Q: The target is a polymerase nucleotidyl transferase domain-containing protein from Eubacteriales, with this sequence: MRHSWKCVTNERFKNQQYIFPTQQADVLRLVQGAKNDHNVKRIIIFGSSVTAQCNPWSDIDVYFEEEKDLLHFSFAGIEAAVDFWTNFTVDEALLAEIEEKGVCVYER

The starting design is a 67-residue minibinder: NSDSSLSAVERVLRRARRRARRMPGLSRKERLRLFIQLLEQALQNGDFSEDEREVLEELIEEFKEKQ

Folding the sequences together gives this model.
């Protein structure tokens, strides 16, 4: 059973309850960016940010699914370090893990 | 302020994370303790709605369970 937390931002996003609380504001910034970027089809958060083992200061592991391979991500206003992958950079084993254990927070 | 407004909780969490992350020379356990202490101090000294206070209190209890 996936652990869930209280939502701590005024604007909600998909599956926010499965994102560790200190990470939620930073993830919201990513989702807001995607709403204005038609090239981004999905955002999936994985790694510790979707587990009870997350520390308040952990990095954010994110998968961006893109239509075209365009690296136009801005992480301005995000305090946590972002470690990102795309459908053009991820290998098969990692993608399988992301699809199985990740939390989709945005889908166009 | 409204029942759905959580902006103070978000600000307190981010500030506590920033302050705890910056403190040198702490073990992981000590840093988590400092983070929790900063949240408790914010509750005691801050101006929160009842909804914000309840959310922050529940989060503090969950973080204490990680200790």
């Amino acid at each position: 059973m996936r652990h869930s937390w209280k939502c701590v931002t005024n604007e909600r996003f998909k599956n926010q309850q499965y994102i560790f609380p200190t990470q939620q504001a930073d993830v919201l910034r990513l989702v807001q960016g995607a709403k204005n970027d038609h090239n981004v089809k999905r955002i999936i958060i994985f790694g510790s940010s979707v587990t009870a083992q997350c520390n308040p200061w952990s990095d954010i592991d994110v998968y961006f699914e893109e239509e075209k391979d365009l690296l136009h991500f801005s992480f301005a206003g995000i305090e946590a370090a972002v470690d990102f992958w795309t459908n053009f950079t991820v290998d098969e084993a990692l993608l399988a893990e992301i699809e199985e254990k990740g939390v989709c927070v945005y889908e166009r | 302020n409204s029942d759905s407004s959580l902006s103070a909780v978000e600000r307190v969490l981010r500030r506590a994370r920033r302050r705890a992350r910056r403190m040198p020379g702490l073990s992981r356990k000590e840093r988590l303790r400092l983070f929790i202490q900063l949240l408790e101090q914010a509750l005691q000294n801050g101006d929160f709605s009842e909804d914000e206070r309840e959310v922050l209190e529940e989060l503090i209890e969950e973080f204490k369970e990680k200790q």

How does it sit on the target?

A: All structures and binding effects here come from computation rather than measurement. In binder helix 1, R14, R17 and R18 form salt bridges with an acidic patch, target D26 and E79. Helix 2 lies against target N55, P56 and W57, while helix 3 meets target W5, K6, F20 and P21. In the binder's opening loop, L6 rests on target V8.

Q: True or false: relative to the start, the binder mutations L13I, R14K and F63M would favor binding.

A: False; predicted binding is about the same. I13 adds contact with target T22, and M63 with target P56. K14 loses arginine's salt bridges and sits near the like charge of target R29. Gains and losses may cancel, and the start remains the working design.

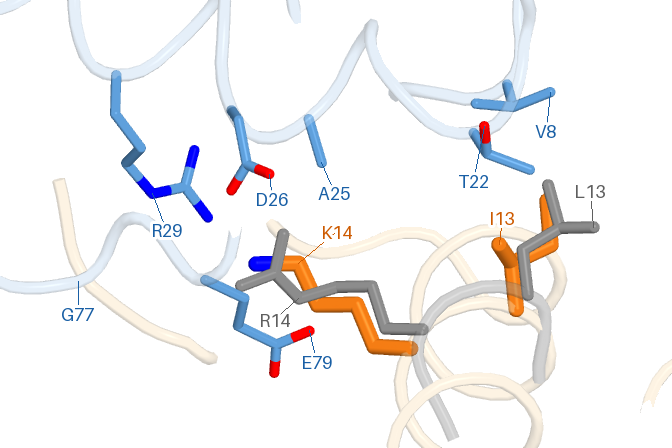
R14K and L13I near target V8, T22, D26, R29 and E79, with old side chains gray, new ones orange and target residues blue. Only one of the repeated predictions is pictured each time, with dashes for its possible hydrogen bonds; some don't hold up in repeat predictions, and the text doesn't count them.

Q: Describe the binding consequence of S7D with E58S.

A: Improvement, as predicted. S7 only grazes target N10, whereas D7 hydrogen-bonds to it, a natural pairing of carboxylate and amide. S58 gives up a salt bridge to target K6 but stays against it. Neither mutation can take sole credit, and both enter the working design.

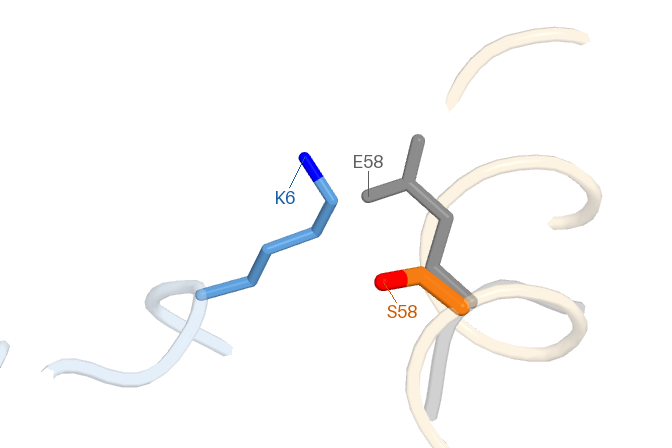
E58S beside target K6.

Q: Should D7N, E10M and R14T go into affinity maturation?

A: No; together they are predicted to undermine binding. N7 keeps the hydrogen bond to target N10, but M10 trades a salt bridge with target R29 for contact with target V8, and T14 loses the bridges to target D26 and E79. Lost charge pairing is the likely cost.

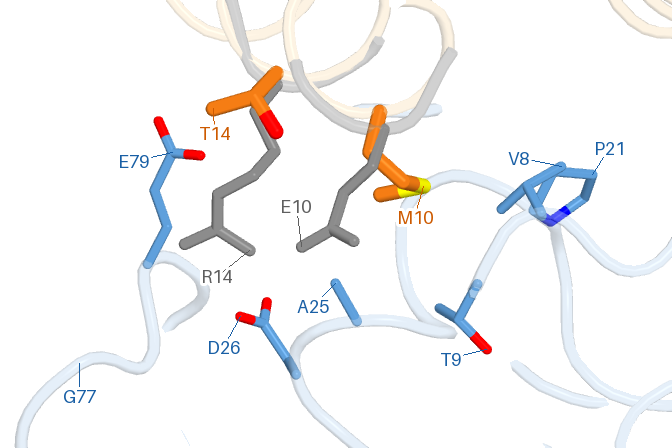
E10M and R14T with target V8, A25, D26 and E79.

Q: Will the target be bound less tightly after R14E, R17N and K66V?

A: Yes, less tightly, by prediction. The mutant cannot be placed reliably, so its contacts are unknown. It removes two arginines that pair with target D26 and E79, plus a lysine that bonds to the target backbone. A glutamate facing that acidic patch could also be repelled.

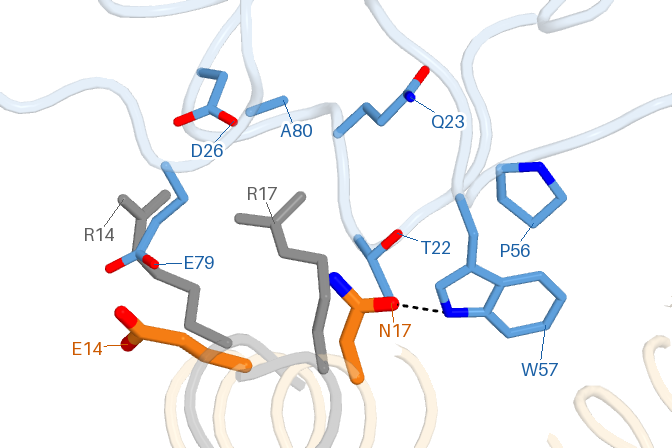
R17N and R14E with target T22, D26, W57 and E79.

Q: Assuming the mutant with R21A and R28M were built, would it beat the working design?

A: Most likely, yes, by a large predicted margin. M28 exchanges a hydrogen bond to target N55 for packing against target N55 and W57. A21 largely withdraws from that tryptophan, while binder R17, A20 and F35 gain contacts with it. The indole may prefer these less charged, less crowded surroundings. Both mutations are kept.

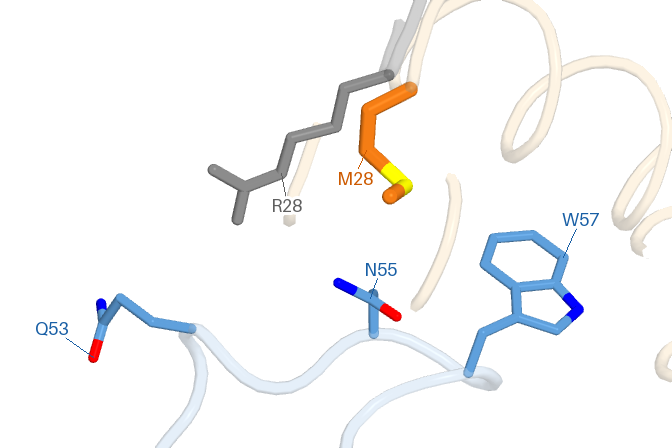
R28M among target Q53, N55 and W57.

Q: With D7V and L13I, is binding tightened or loosened?

A: Seemingly neither, as modelled. V7 loses the hydrogen bond to target N10, while I13 keeps target V8 and adds target T22. Extra packing may offset the lost bond. Neither mutation is adopted.

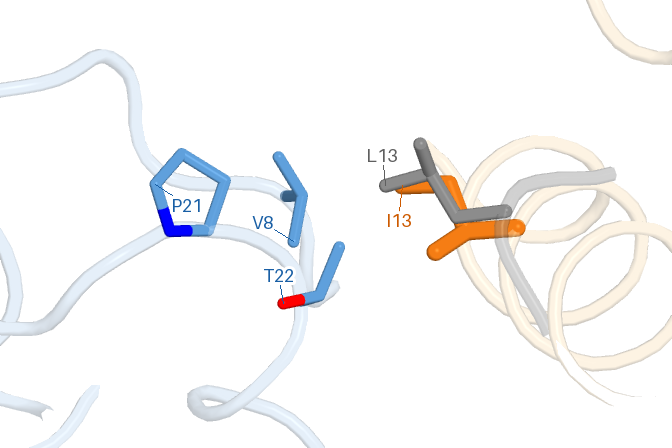
L13I near target V8, P21 and T22.

Q: True or false: E10Q, R17T and L32M would favor binding.

A: True, according to the prediction. Q10 swaps a salt bridge with target R29 for a hydrogen bond to the backbone of target V8. T17 gives up arginine's bridges but retains contact with target P56 and a backbone hydrogen bond to target W57. M32 rests on target P56, as leucine does. All three carry forward, so the salt bridges at position 17 appear dispensable in this combination.

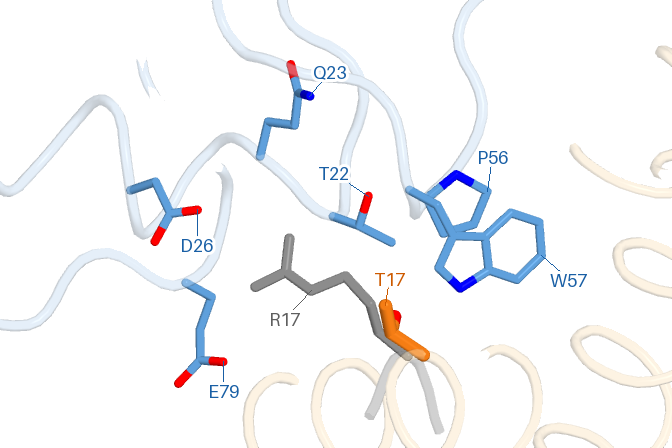
R17T with target T22, D26, P56, W57 and E79.

Q: What do L6Y, M28Q and F63W do to binding?

A: Nothing, as far as the prediction can tell. Y6 keeps the backbone hydrogen bond to target N10, which needs no particular side chain, but loses target T9. Q28 draws back from target N55 and W57, and W63 covers the same residues as phenylalanine. The working design stands.

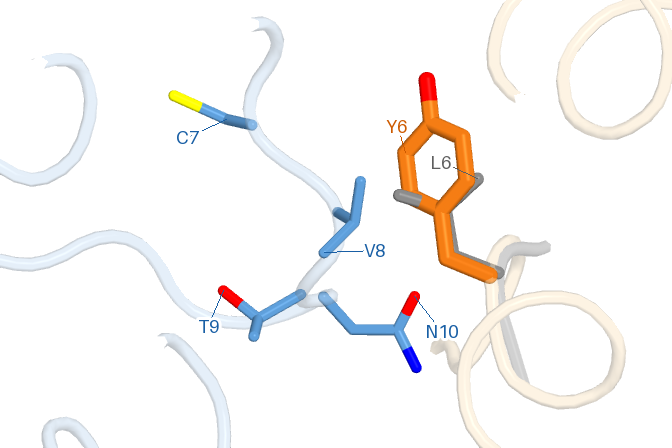
L6Y alongside target C7, V8, T9 and N10.

Q: Do V9I and K66R belong in affinity maturation?

A: No; the pair is expected to weaken binding. I9 loses valine's faint touch on target V8. R66 leaves target H3 and gains hydrogen bonds to the backbone of target A52 and C54. Meanwhile binder L6 loses its backbone bond to target N10, which may outweigh those gains.

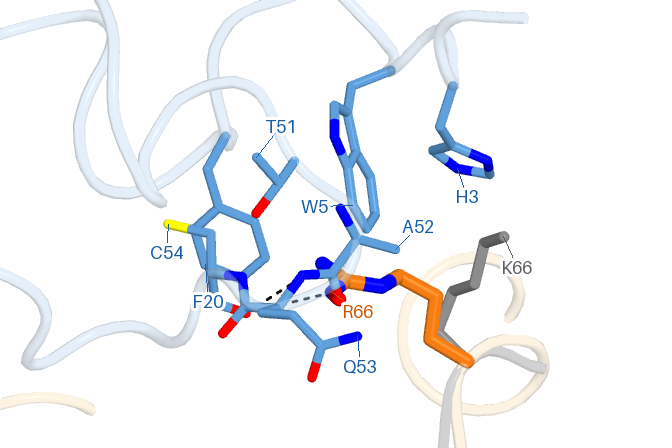
K66R near target H3, W5, A52 and C54.

Q: Will the target be held less tightly after S58E?

A: No, about equally tightly in the model. Glutamate restores the salt bridge to target K6, but exposed ion pairs often barely repay the cost of shedding water, which may apply here. S58 stays.

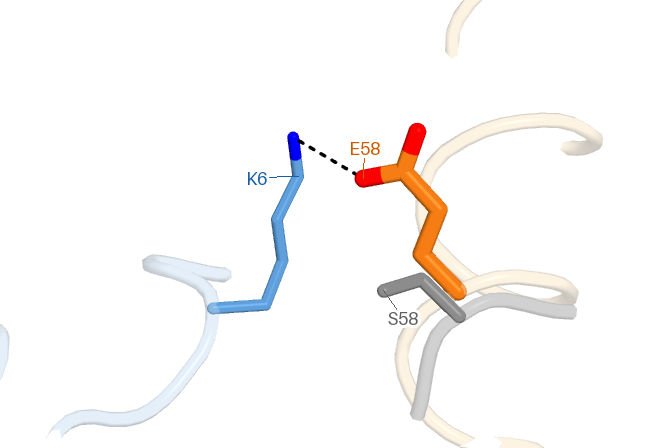
S58E next to target K6.

Q: If built, would a mutant carrying L6A, R18L and E62D outdo the working design?

A: Probably not; it is predicted to fall short. A6 loses contact with target V8 and the backbone bond to target N10. L18 cannot form a salt bridge with target E79, and the shorter D62 keeps target W5 but loses the hydrogen bond to the backbone of target K6. Any of these losses could matter.

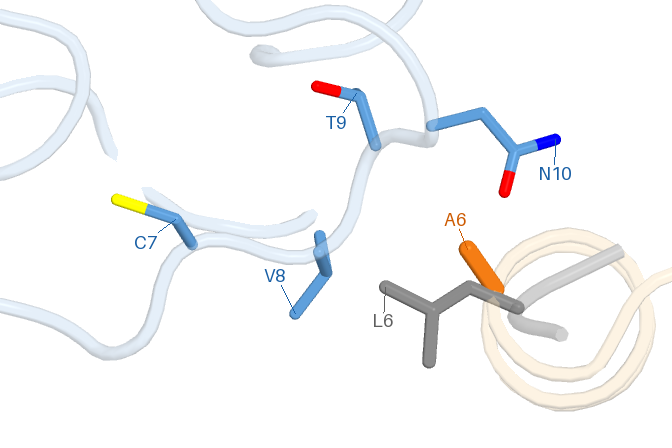
L6A beside target V8, T9 and N10.

Q: Do T17F and F63L tighten or loosen binding?

A: They loosen it greatly, by the look of the prediction. F17 adds packing against target T22 and W57, while L63 loses target P21. Binder F35 also comes off target P56, and binder L59 off target V8. The new ring may displace its neighbors, or leucine may fill its site poorly.

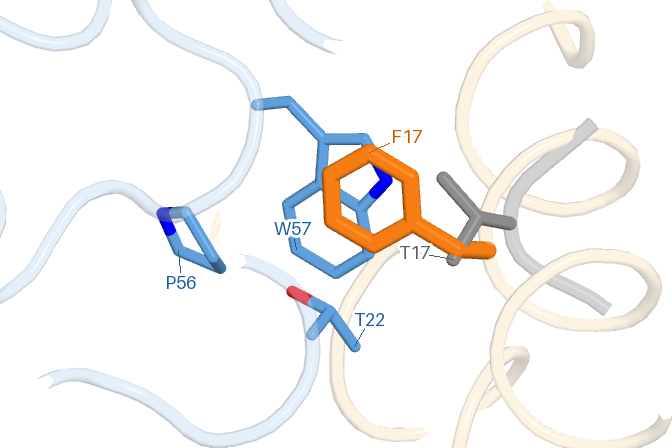
T17F with target T22, P56 and W57.

Q: True or false: S4D would favor binding.

A: False; computed binding is essentially unaffected. S4 hydrogen-bonds to target N10, whereas D4 hardly reaches it, suggesting that this loop contact contributes little. Serine stays.

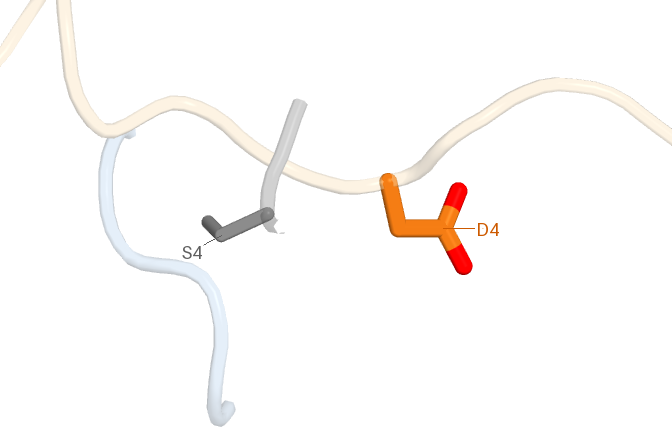
S4D, with the old binder laid onto the new pose and no target residue close enough to draw.

Q: What verdict describes the effect of Q10N with L13K?

A: Decline, and the predicted drop is steep. No trustworthy bound arrangement emerges, so any explanation is tentative. The shorter asparagine might miss glutamine's bond to the backbone of target V8. Lysine would bring a charge where L13 lightly brushes target V8, P21 and T22, none of which can neutralize it.

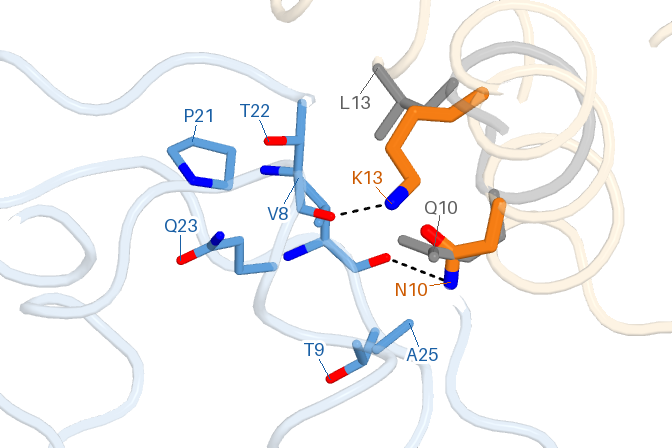
Q10N and L13K with target V8, T9, P21 and T22.

Q: Should Q10F and S58Y be taken into affinity maturation?

A: No; they are predicted to undermine binding severely. F10 rests on target A25, but its ring cannot replace the hydrogen bond to target V8. Y58 still contacts target K6, while binder E62 loses its hold on target W5 and the K6 backbone. Both lost hydrogen bonds involve one target loop, which may need polar partners.

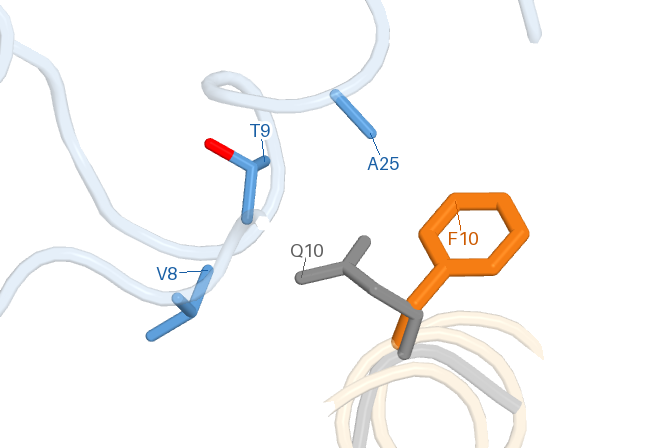
Q10F near target V8, T9 and A25.

Q: Will the target be bound less tightly after R14I and R31Q?

A: Yes, far less tightly, as computed. I14 loses the salt bridge to target E79. Q31 still lies against target W57, but binder T17 loses its backbone bond to that residue, and binder M28 leaves target N55. Both lost charge and a disturbed fit around the tryptophan could contribute.

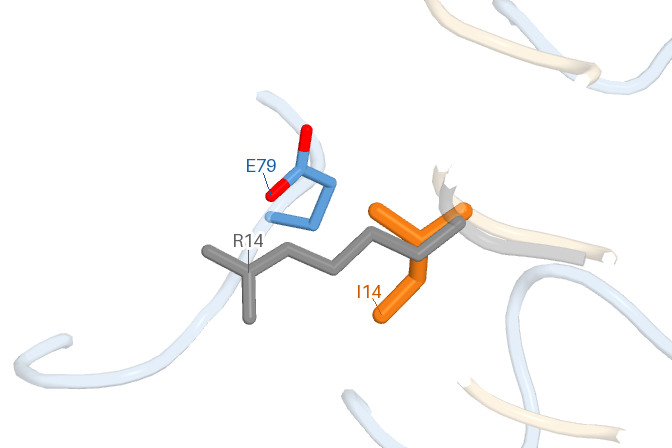
R14I beside target E79.

Q: Assuming the K66N mutant were built, would it bind better than the working design?

A: Most likely, yes; predicted binding improves. K66 lies against target H3, W5 and A52, while N66 keeps the tryptophan contact and hydrogen-bonds to the alanine's backbone. A compact, neutral amide may suit this spot, since R66 also bonds there in a mutant that fares worse. K66N joins the working design.

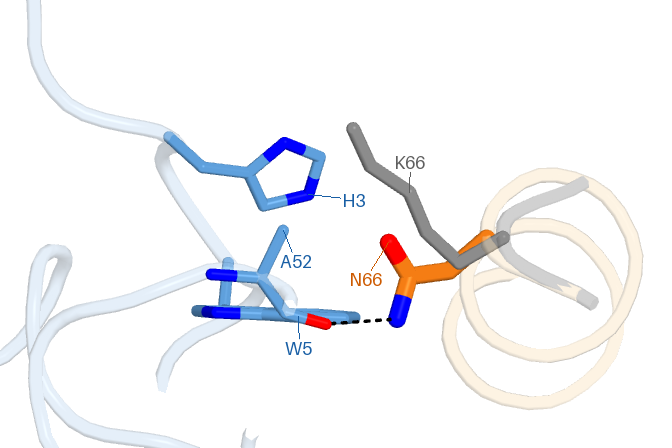
K66N among target H3, W5 and A52.

Q: With R31Q and F63Q, is binding tightened or loosened?

A: Loosened sharply, in the model. Q63 keeps target F20 but loses target W5 and P21, plausibly because an amide is a poor substitute for a broad nonpolar ring. Q31 stays on target W57, yet binder T17 again loses its backbone bond there, so either mutation could be responsible.

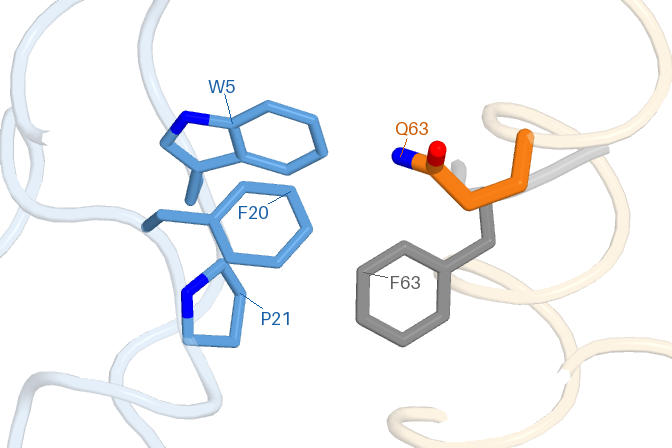
F63Q with target W5, F20 and P21.

Q: Which design comes out best overall?

A: The one carrying S7D, E10Q, R17T, R21A, R28M, L32M, E58S and K66N. It is predicted to bind far better than the start, with a confidently modelled interface: NSDSSLDAVQRVLRRATRRAARMPGLSMKERMRLFIQLLEQALQNGDFSEDEREVLESLIEEFKENQ

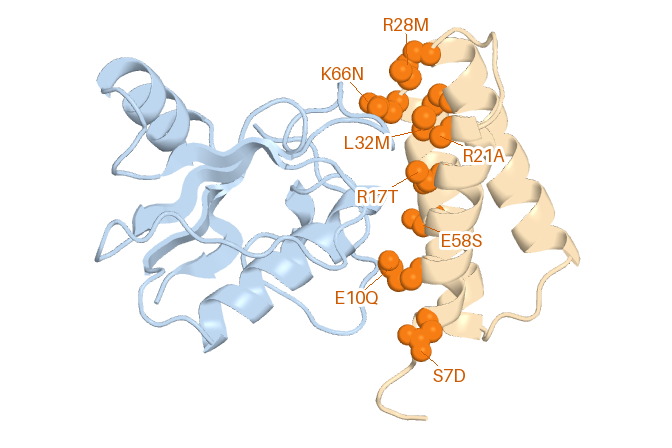
The whole final complex, with the target pale blue, the binder pale orange and side chains that differ from the start as orange spheres.

Q: What does this target want from a binder?

A: The predictions favor a largely nonpolar cradle around target P56 and W57, built from small side chains at binder 17, 20 and 21, methionines at 28 and 32, and F35. Binder R31 seems worth keeping there too.

They also favor a large hydrophobic residue at binder 63, against target W5, F20 and P21. Phenylalanine serves, and methionine and tryptophan appear tolerated. Binder L6, L13 and L59 cover target V8, while polar Q10, E62 and N66 hydrogen-bond to the target backbone. Positive charge seems preferred at binder 14 and 18, near target E79, although only R18 holds that salt bridge in the final design. Binder positions 4 and 58 accept serine or an acidic residue.

The predictions argue against removing those positive charges, adding a charge at binder 13, putting aromatic rings at 10, 17 or 58, and using glutamine at 31 or leucine or glutamine at 63. Each of these warnings comes from combined mutations, so the blame on any single residue remains an inference.